Student: The target is the bacterial endoribonuclease YbeY: MSLSITKRTKKPLPRLSFESMKNKVLGKKYNLSLVFSGDTLMKRLNKKYRKKDYAPNVLSFPIDKEEGEIFISTSVAERESKKFAMSYKSFIGYLFIHGMLHLKGHRHGSKMNRMERELLKSFRLS

The starting binder is a nanobody, numbered sequentially along its chain: DVQLQESGGGLVQAGGSLRLSCAASGSFFLFKVKGWWRQAPGKEREFVARITIAGRTTLADSVKGRFTISIDSAENTLALQMNRLKPEDTAVYYCFARSRSEYWGQGTQVTVSS

Computed backbone of the complex, before any changes:
Amino acid sequence: MSLSITKRTKKPLPRLSFESMKNKVLGKKYNLSLVFSGDTLMKRLNKKYRKKDYAPNVLSFPIDKEEGEIFISTSVAERESKKFAMSYKSFIGYLFIHGMLHLKGHRHGSKMNRMERELLKSFRLS
Amino acid sequence: DVQLQESGGGLVQAGGSLRLSCAASGSFFLFKVKGWWRQAPGKEREFVARITIAGRTTLADSVKGRFTISIDSAENTLALQMNRLKPEDTAVYYCFARSRSEYWGQGTQVTVSS
Repeated sequence: MSLSITKRTKKPLPRLSFESMKNKVLGKKYNLSLVFSGDTLMKRLNKKYRKKDYAPNVLSFPIDKEEGEIFISTSVAERESKKFAMSYKSFIGYLFIHGMLHLKGHRHGSKMNRMERELLKSFRLS
Repeated sequence: DVQLQESGGGLVQAGGSLRLSCAASGSFFLFKVKGWWRQAPGKEREFVARITIAGRTTLADSVKGRFTISIDSAENTLALQMNRLKPEDTAVYYCFARSRSEYWGQGTQVTVSS
């Protein structure tokens, strides 16, 4: 019933309240693993599970009821944050929220976009 | 098409150790879940240990503190280190891996004599 964070890259992680964010979205009982990864692993995972040959910014894997795993590429996130005029910290926060909402079963759409905006605001990331 | 092959089983005296290995025809590291189940004579197959794609491990209560699960990504193998073996650990040990589908090895016999 915890959040586990693994850093597999050299880029420093932003100072985010990851556990508070996880508890807000998924609840305290949900076991979440968050992995910060490089592009090579992200590309391999995307190809295996989504049949796409590029490194995505975030991937979510439901493992069991109340257990899931999120992978975020720090290098892709840094590049894309600049394209969207967002700070690296805010964009990582967005990707984390996005990944958790997918683990809850939400799909892309206006409802999910509203939830993302509200959560970003509540954690002062927008 | 994924093929799993166990190795490292055998006969060992109680208190001894064995290390099981499982090789996969694809990248083993990328499976969402991979691990070990076992089946003793006359019993149903039971969970032993698993490790997730992020590296989170879970072990059955009966083997906690004695068994360790790991992945060697360089050799693309899943390992089960079994220490302080007991006669109750005697079983056929099966490697499994899960992506969208579940894959099982053919099993390797572990026999622990008293």

Where do they meet?

Tutor: Every structure and effect here comes from a prediction model, not from measurement. The binder's CDR1 lies against a target helix bearing Arg44, Leu45, Lys48 and Tyr49. CDR2 faces target strands carrying Phe71 and the acidic Asp64, Glu67 and Glu69, while CDR3 reaches target Tyr49 and Ile63.

Student: What happens if we change binder lysine 32 to arginine and arginine 50 to asparagine?

Tutor: Predicted affinity falls sharply, and the model cannot place the binder reliably. In CDR1, Lys32 originally rests against target Tyr49 and Phe61; in CDR2, Arg50 forms salt bridges with target Asp64 and Glu67. Losing that charge could hurt, but the two swaps cannot be separated here.

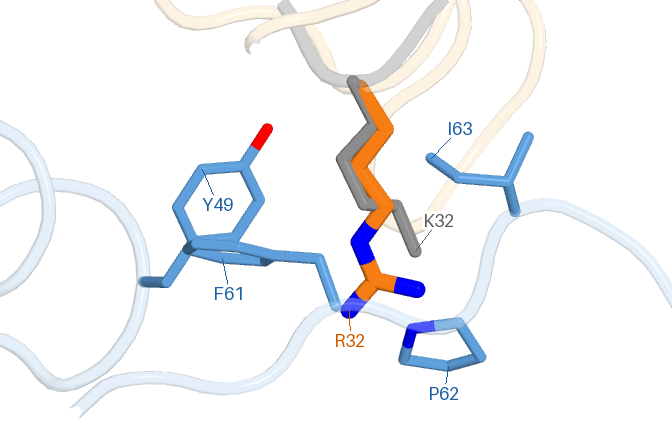
Lysine 32 to arginine near target Tyr49 and Phe61, with the old side chain gray, the new one orange and target residues blue. The close-ups each come from a single predicted structure, whose polar contacts are dashed; the text counts only contacts that most of the models share.

Student: And leucine 30 to proline, in CDR1?

Tutor: This is expected to be a weaker binder. Leu30 nestles against target Arg44, Leu45 and Lys48. Proline keeps the backbone hydrogen bond to target Tyr49 and leans on that residue instead, probably lacking the reach to cover the helix.

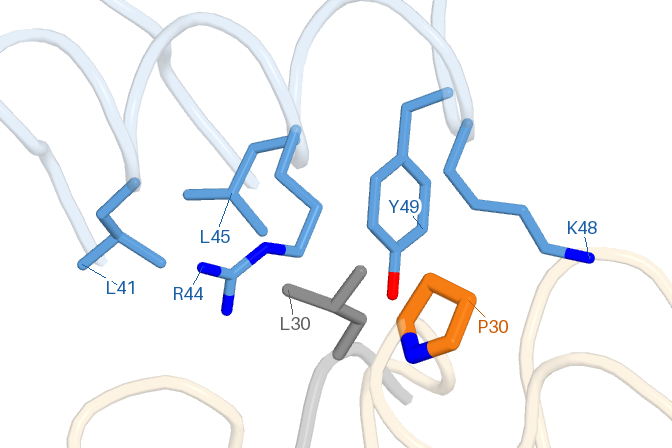
Leucine 30 to proline beside target Arg44, Leu45, Lys48 and Tyr49.

Student: What about phenylalanine 31 to aspartate with isoleucine 53 to tryptophan?

Tutor: The pair is much less likely to bind, by the model, and no dependable pose emerges. Binder Phe31 only grazes target Lys48 and Tyr49, whereas Ile53, in CDR2, sits against target Leu45 and Phe71. Tryptophan may be too bulky there, though aspartate could also contribute.

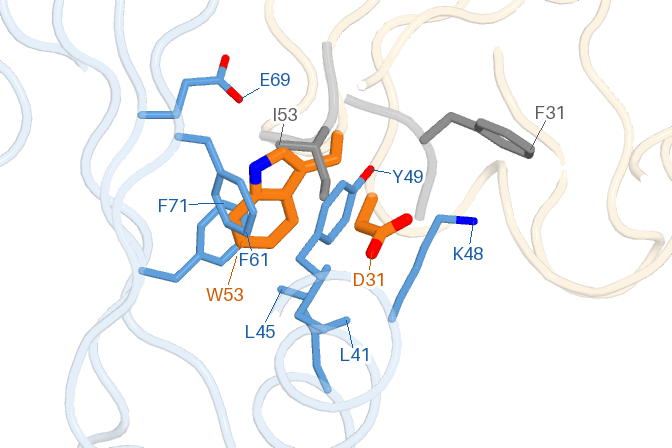
Isoleucine 53 to tryptophan and phenylalanine 31 to aspartate, laid onto the earlier pose near target Leu45, Tyr49 and Phe71.

Student: Suppose we change only isoleucine 53 to valine.

Tutor: Predicted affinity drops steeply, again without a reliable pose. Valine is just one carbon shorter, which suggests that this position must reach far enough to meet the hydrophobic side chains of target Leu45 and Phe71.

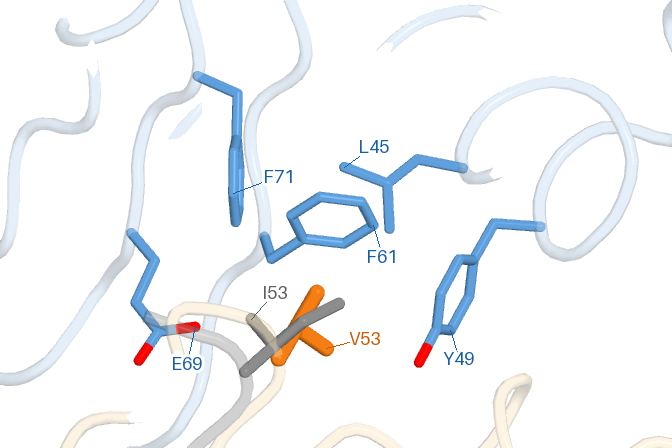
Isoleucine 53 to valine near target Leu45, Phe61 and Phe71.

Student: How does serine 99 to aspartate fare, in CDR3?

Tutor: It is predicted to bind more tightly and becomes the running best. Serine rests on target Tyr49. Aspartate keeps that contact and also meets target Lys48, forming a salt bridge. Pairing those opposite charges is the likely benefit.

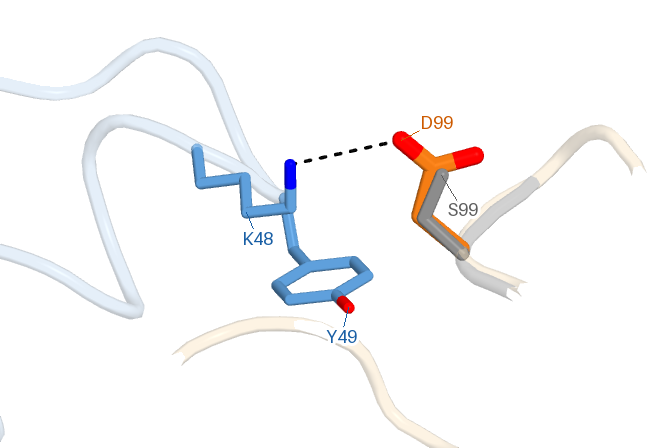
Serine 99 to aspartate beside target Lys48 and Tyr49.

Student: With Asp99 in place, what does arginine 50 to asparagine do alone?

Tutor: It is predicted to be deleterious. The salt bridges to target Asp64 and Glu67 disappear, and the short, neutral asparagine finds no lasting partner. Binder Glu75 gains a salt bridge to target Arg44, apparently not enough to compensate.

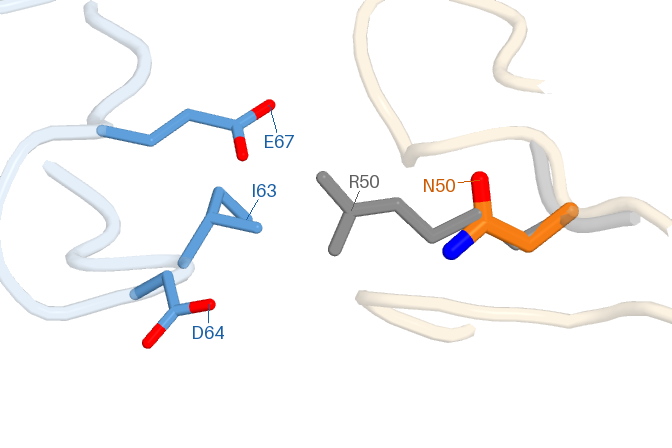
Arginine 50 to asparagine near target Asp64 and Glu67.

Student: And leucine 30 to phenylalanine?

Tutor: Predicted affinity falls. The ring keeps leucine's contacts and adds target Leu41, but binder Ile53 loses its contact with target Phe61, and binder Arg56 its salt bridge with target Glu67. Extra bulk in CDR1 may shift how CDR2 sits.

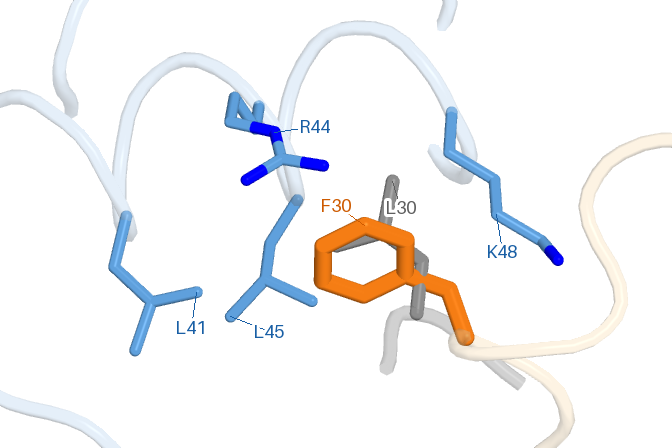
Leucine 30 to phenylalanine beside target Leu41, Arg44, Leu45 and Lys48.

Student: What about arginine 56 to lysine, in CDR2?

Tutor: That swap is predicted to be neutral, so the running best stands. Both side chains are long and positive, and both form a salt bridge with target Glu67.

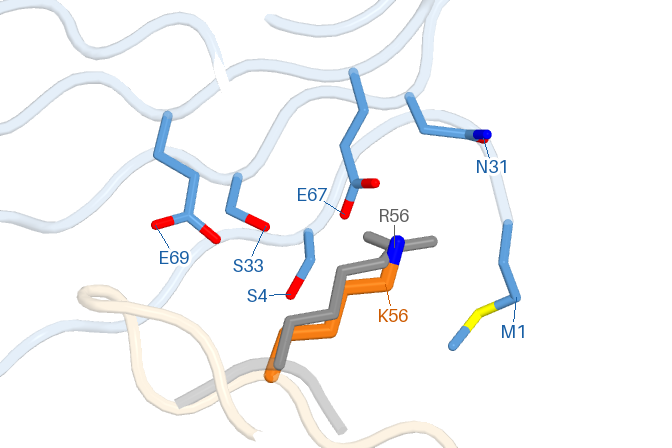
Arginine 56 to lysine near target Ser33, Glu67 and Glu69.

Student: And alanine 54 to histidine, in the same loop?

Tutor: The design is expected to be a far weaker binder, with no trustworthy pose. Ala54 lies against target Glu69 and Phe71, and its backbone hydrogen-bonds to target Arg8 and Glu69. Such a close approach probably leaves no room for a ring.

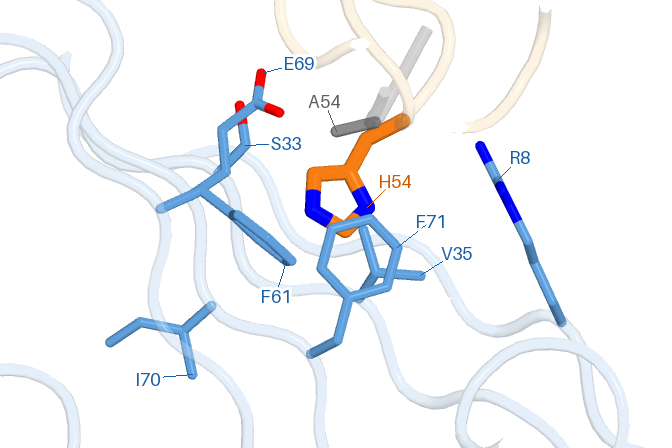
Alanine 54 to histidine, laid onto the earlier pose near target Arg8, Glu69 and Phe71.

Student: What does arginine 56 to serine do?

Tutor: Predicted affinity is about unchanged, and we keep Arg56. Serine gives up the salt bridge and only brushes target Ser33, Glu67 and Glu69. That bridge therefore seems dispensable, perhaps because binder Arg50 already pairs with the same glutamate.

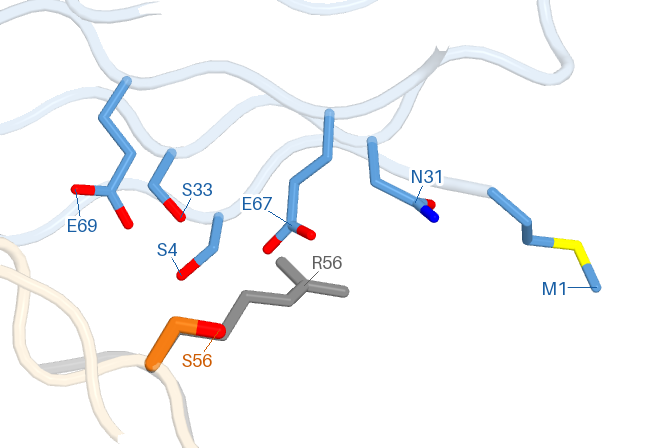
Arginine 56 to serine near target Ser33, Glu67 and Glu69.

Student: How about lysine 32 to alanine with isoleucine 53 to phenylalanine?

Tutor: Together they are predicted to be strongly deleterious. Alanine retains the backbone hydrogen bond to target Tyr49, but loses lysine's packing against Tyr49 and Phe61 and its hydrogen bond to the backbone of target Pro62. Phe53 keeps target Leu45, Phe61 and Phe71, adding Tyr49 and a backbone bond to Glu69. Either the missing lysine or an ill-fitting ring could be responsible.

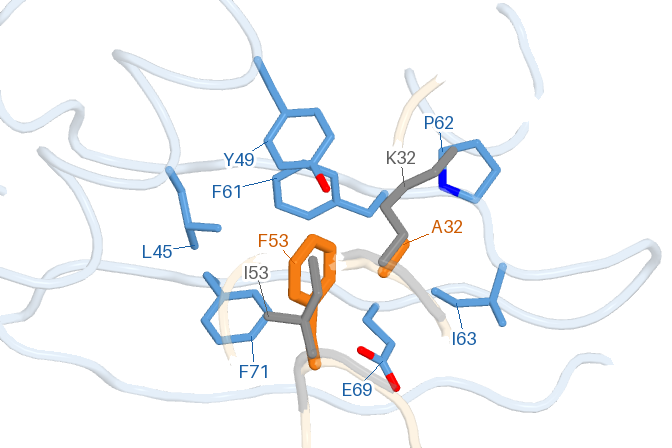
Isoleucine 53 to phenylalanine and lysine 32 to alanine near target Tyr49, Phe61, Pro62 and Phe71.

Student: And isoleucine 53 to leucine?

Tutor: This is expected to be a stronger binder, and Leu53 joins Asp99 in the running best. Both isomers touch target Leu45, Phe61 and Phe71, so the contacts alone don't explain the gain. Leucine branches farther from the backbone and may fit this hydrophobic patch more snugly.

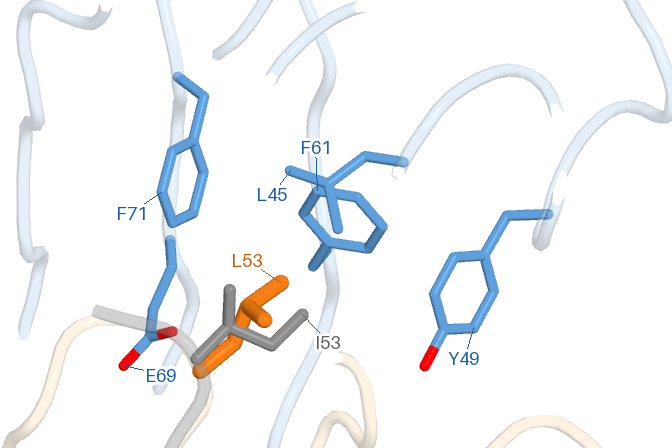
Isoleucine 53 to leucine among target Leu45, Phe61 and Phe71.

Student: From there, what about phenylalanine 31 to histidine?

Tutor: It is less likely to bind, by the model. Either ring merely skims target Lys48 and Tyr49. Elsewhere, binder Asp99 stops packing against Lys48 and gains a hydrogen bond to Tyr49, while binder Phe29 meets target Arg44. The effect may be indirect, through the shape of the loops.

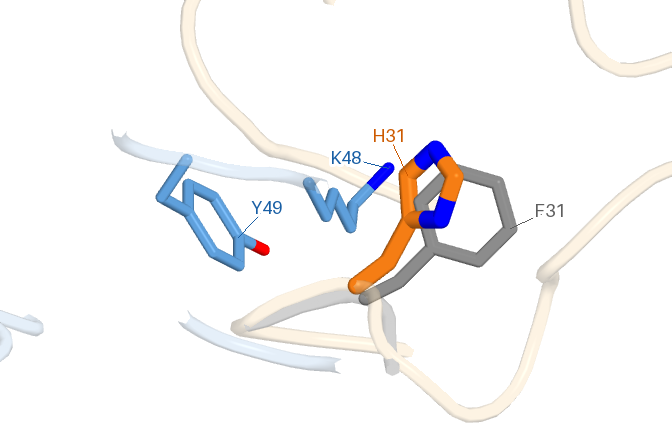
Phenylalanine 31 to histidine near target Lys48 and Tyr49.

Student: What of leucine 30 to tyrosine with arginine 50 to methionine?

Tutor: The pair is predicted to bind far more weakly. Tyrosine keeps leucine's contacts and adds target Leu41, as phenylalanine does. Uncharged methionine loses the salt bridges to target Asp64 and Glu67, hardly reaching the latter. Both swaps resemble earlier setbacks, but their shares are unknown.

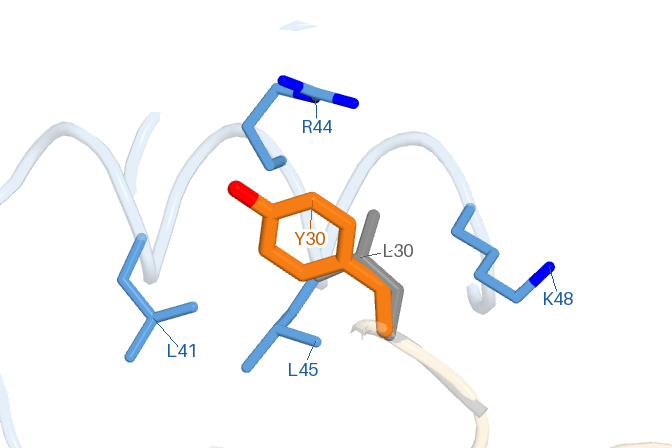
Leucine 30 to tyrosine beside target Leu41, Arg44, Leu45 and Lys48.

Student: And phenylalanine 29 to valine with leucine 53 to serine?

Tutor: Predicted affinity falls a long way. In CDR1, Phe29 lies against target Leu41, whereas valine just grazes target Arg44. Ser53 makes a backbone hydrogen bond to target Arg8 but abandons Leu45, Phe61 and Phe71. Both swaps remove hydrophobic contact, plausibly the cause.

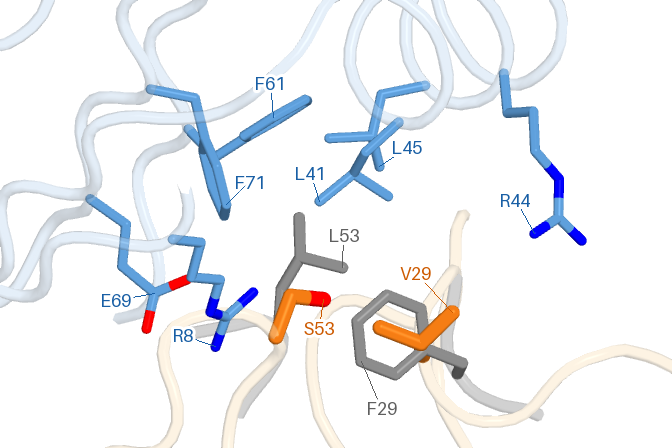
Leucine 53 to serine and phenylalanine 29 to valine near target Leu41, Leu45, Phe61 and Phe71.

Student: In CDR3, what about arginine 98 to glycine with aspartate 99 to phenylalanine?

Tutor: That design is much less likely to bind, by the model. Glycine loses arginine's hydrogen bond to the backbone of target Ile63. Phe99 gives up target Tyr49 and the Lys48 salt bridge, only brushing Ile63. The loop seems to lose both footholds at once.

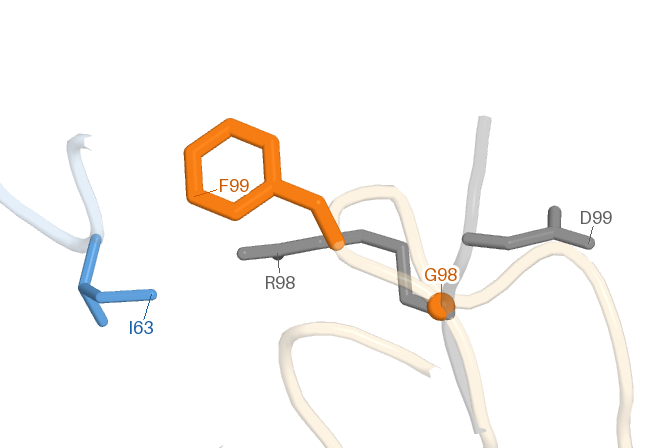
Aspartate 99 to phenylalanine and arginine 98 to glycine near target Ile63, with the old binder laid onto the new pose.

Student: How do serine 27 to valine and leucine 53 to histidine fare together?

Tutor: They are predicted to be strongly deleterious. In CDR1, valine cannot make serine's hydrogen bond to target Arg44. His53 still meets target Phe61 and Phe71 and hydrogen-bonds to Glu69, but loses Leu45. A polar ring may suit this patch poorly, though neither swap is isolated.

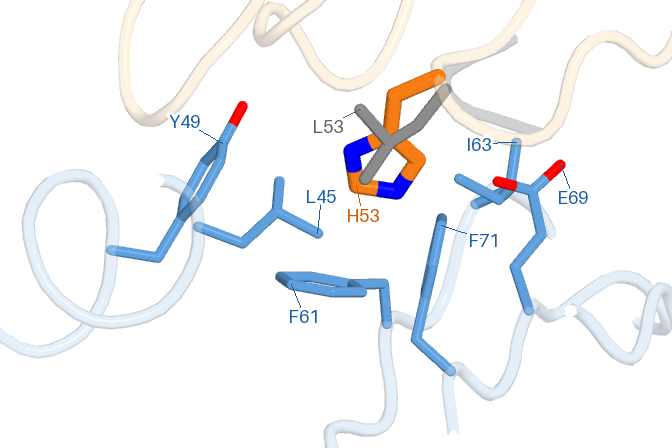
Leucine 53 to histidine near target Leu45, Phe61, Glu69 and Phe71.

Student: And alanine 54 to valine?

Tutor: The binder is expected to be much weaker. Valine preserves the backbone bonds to target Arg8 and Glu69, and its packing extends from Glu69 to Ser33, Val35 and Phe71. Considering histidine's result too, those extra contacts probably reflect crowding.

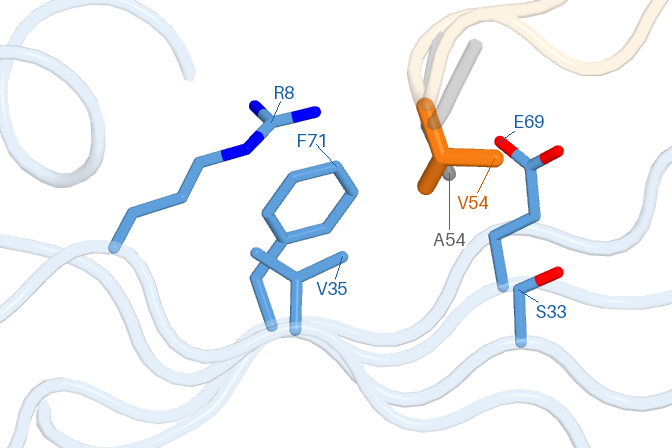
Alanine 54 to valine among target Arg8, Ser33, Val35, Glu69 and Phe71.

Student: What about threonine 57 to isoleucine with arginine 100 to threonine?

Tutor: Predicted affinity rises, and both swaps enter the running best. Position 57, in CDR2, has no persistent target contact either way, and position 100, in CDR3, only skims target Tyr49 before and after. Binder Lys32 even loses its bond to target Pro62. The contacts leave this gain unexplained, and neither swap can take the credit alone.

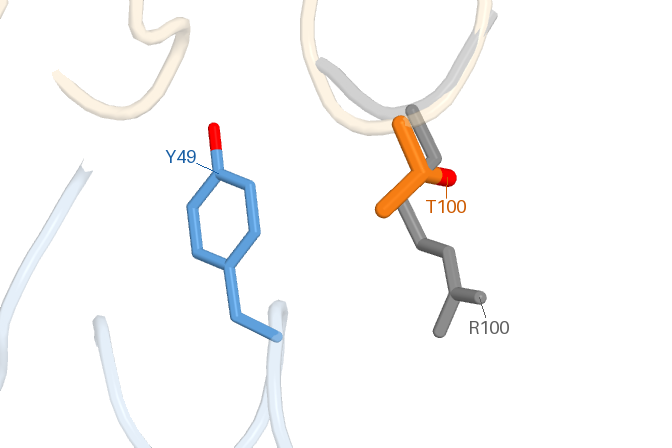
Arginine 100 to threonine near target Tyr49.

Student: Which design comes out best overall?

Tutor: The one from that step, carrying Leu53, Ile57, Asp99 and Thr100: DVQLQESGGGLVQAGGSLRLSCAASGSFFLFKVKGWWRQAPGKEREFVARITLAGRITLADSVKGRFTISIDSAENTLALQMNRLKPEDTAVYYCFARDTSEYWGQGTQVTVSS

It is predicted to bind far more tightly than the start, and the model is confident of its interface.

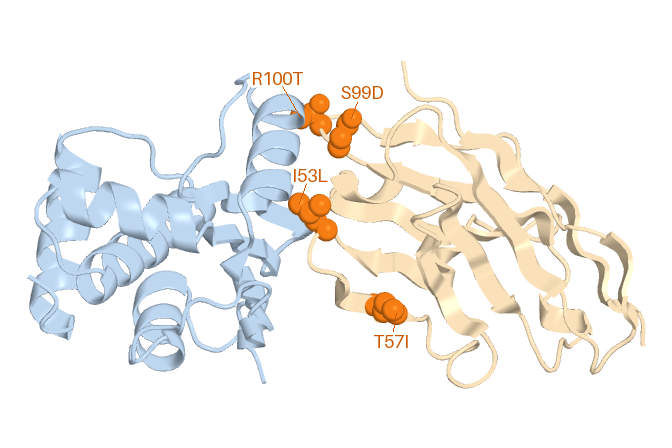
The whole final complex, with the target pale blue, the binder pale orange and side chains that differ from the start as orange spheres.

Student: So what does this target want from a binder?

Tutor: The predictions favor a medium-sized aliphatic side chain at binder position 53, with leucine best among those tried, against target Leu45, Phe61 and Phe71. Beside it they favor a small Ala54, whose backbone bonds to target Arg8 and Glu69. Leucine suits position 30 along the target helix. Charges do best as a positive Arg50 facing target Glu67 and a negative Asp99 facing target Lys48.

Binder Ser27, Lys32 and Arg98 also make contacts worth preserving, although each changes only alongside another swap. Position 56 tolerates lysine or serine, and Ile57 with Thr100 helps for unclear reasons. The predictions argue against shortening position 53, enlarging 54, removing the charge at 50, or putting histidine at 31 or proline or an aromatic ring at 30.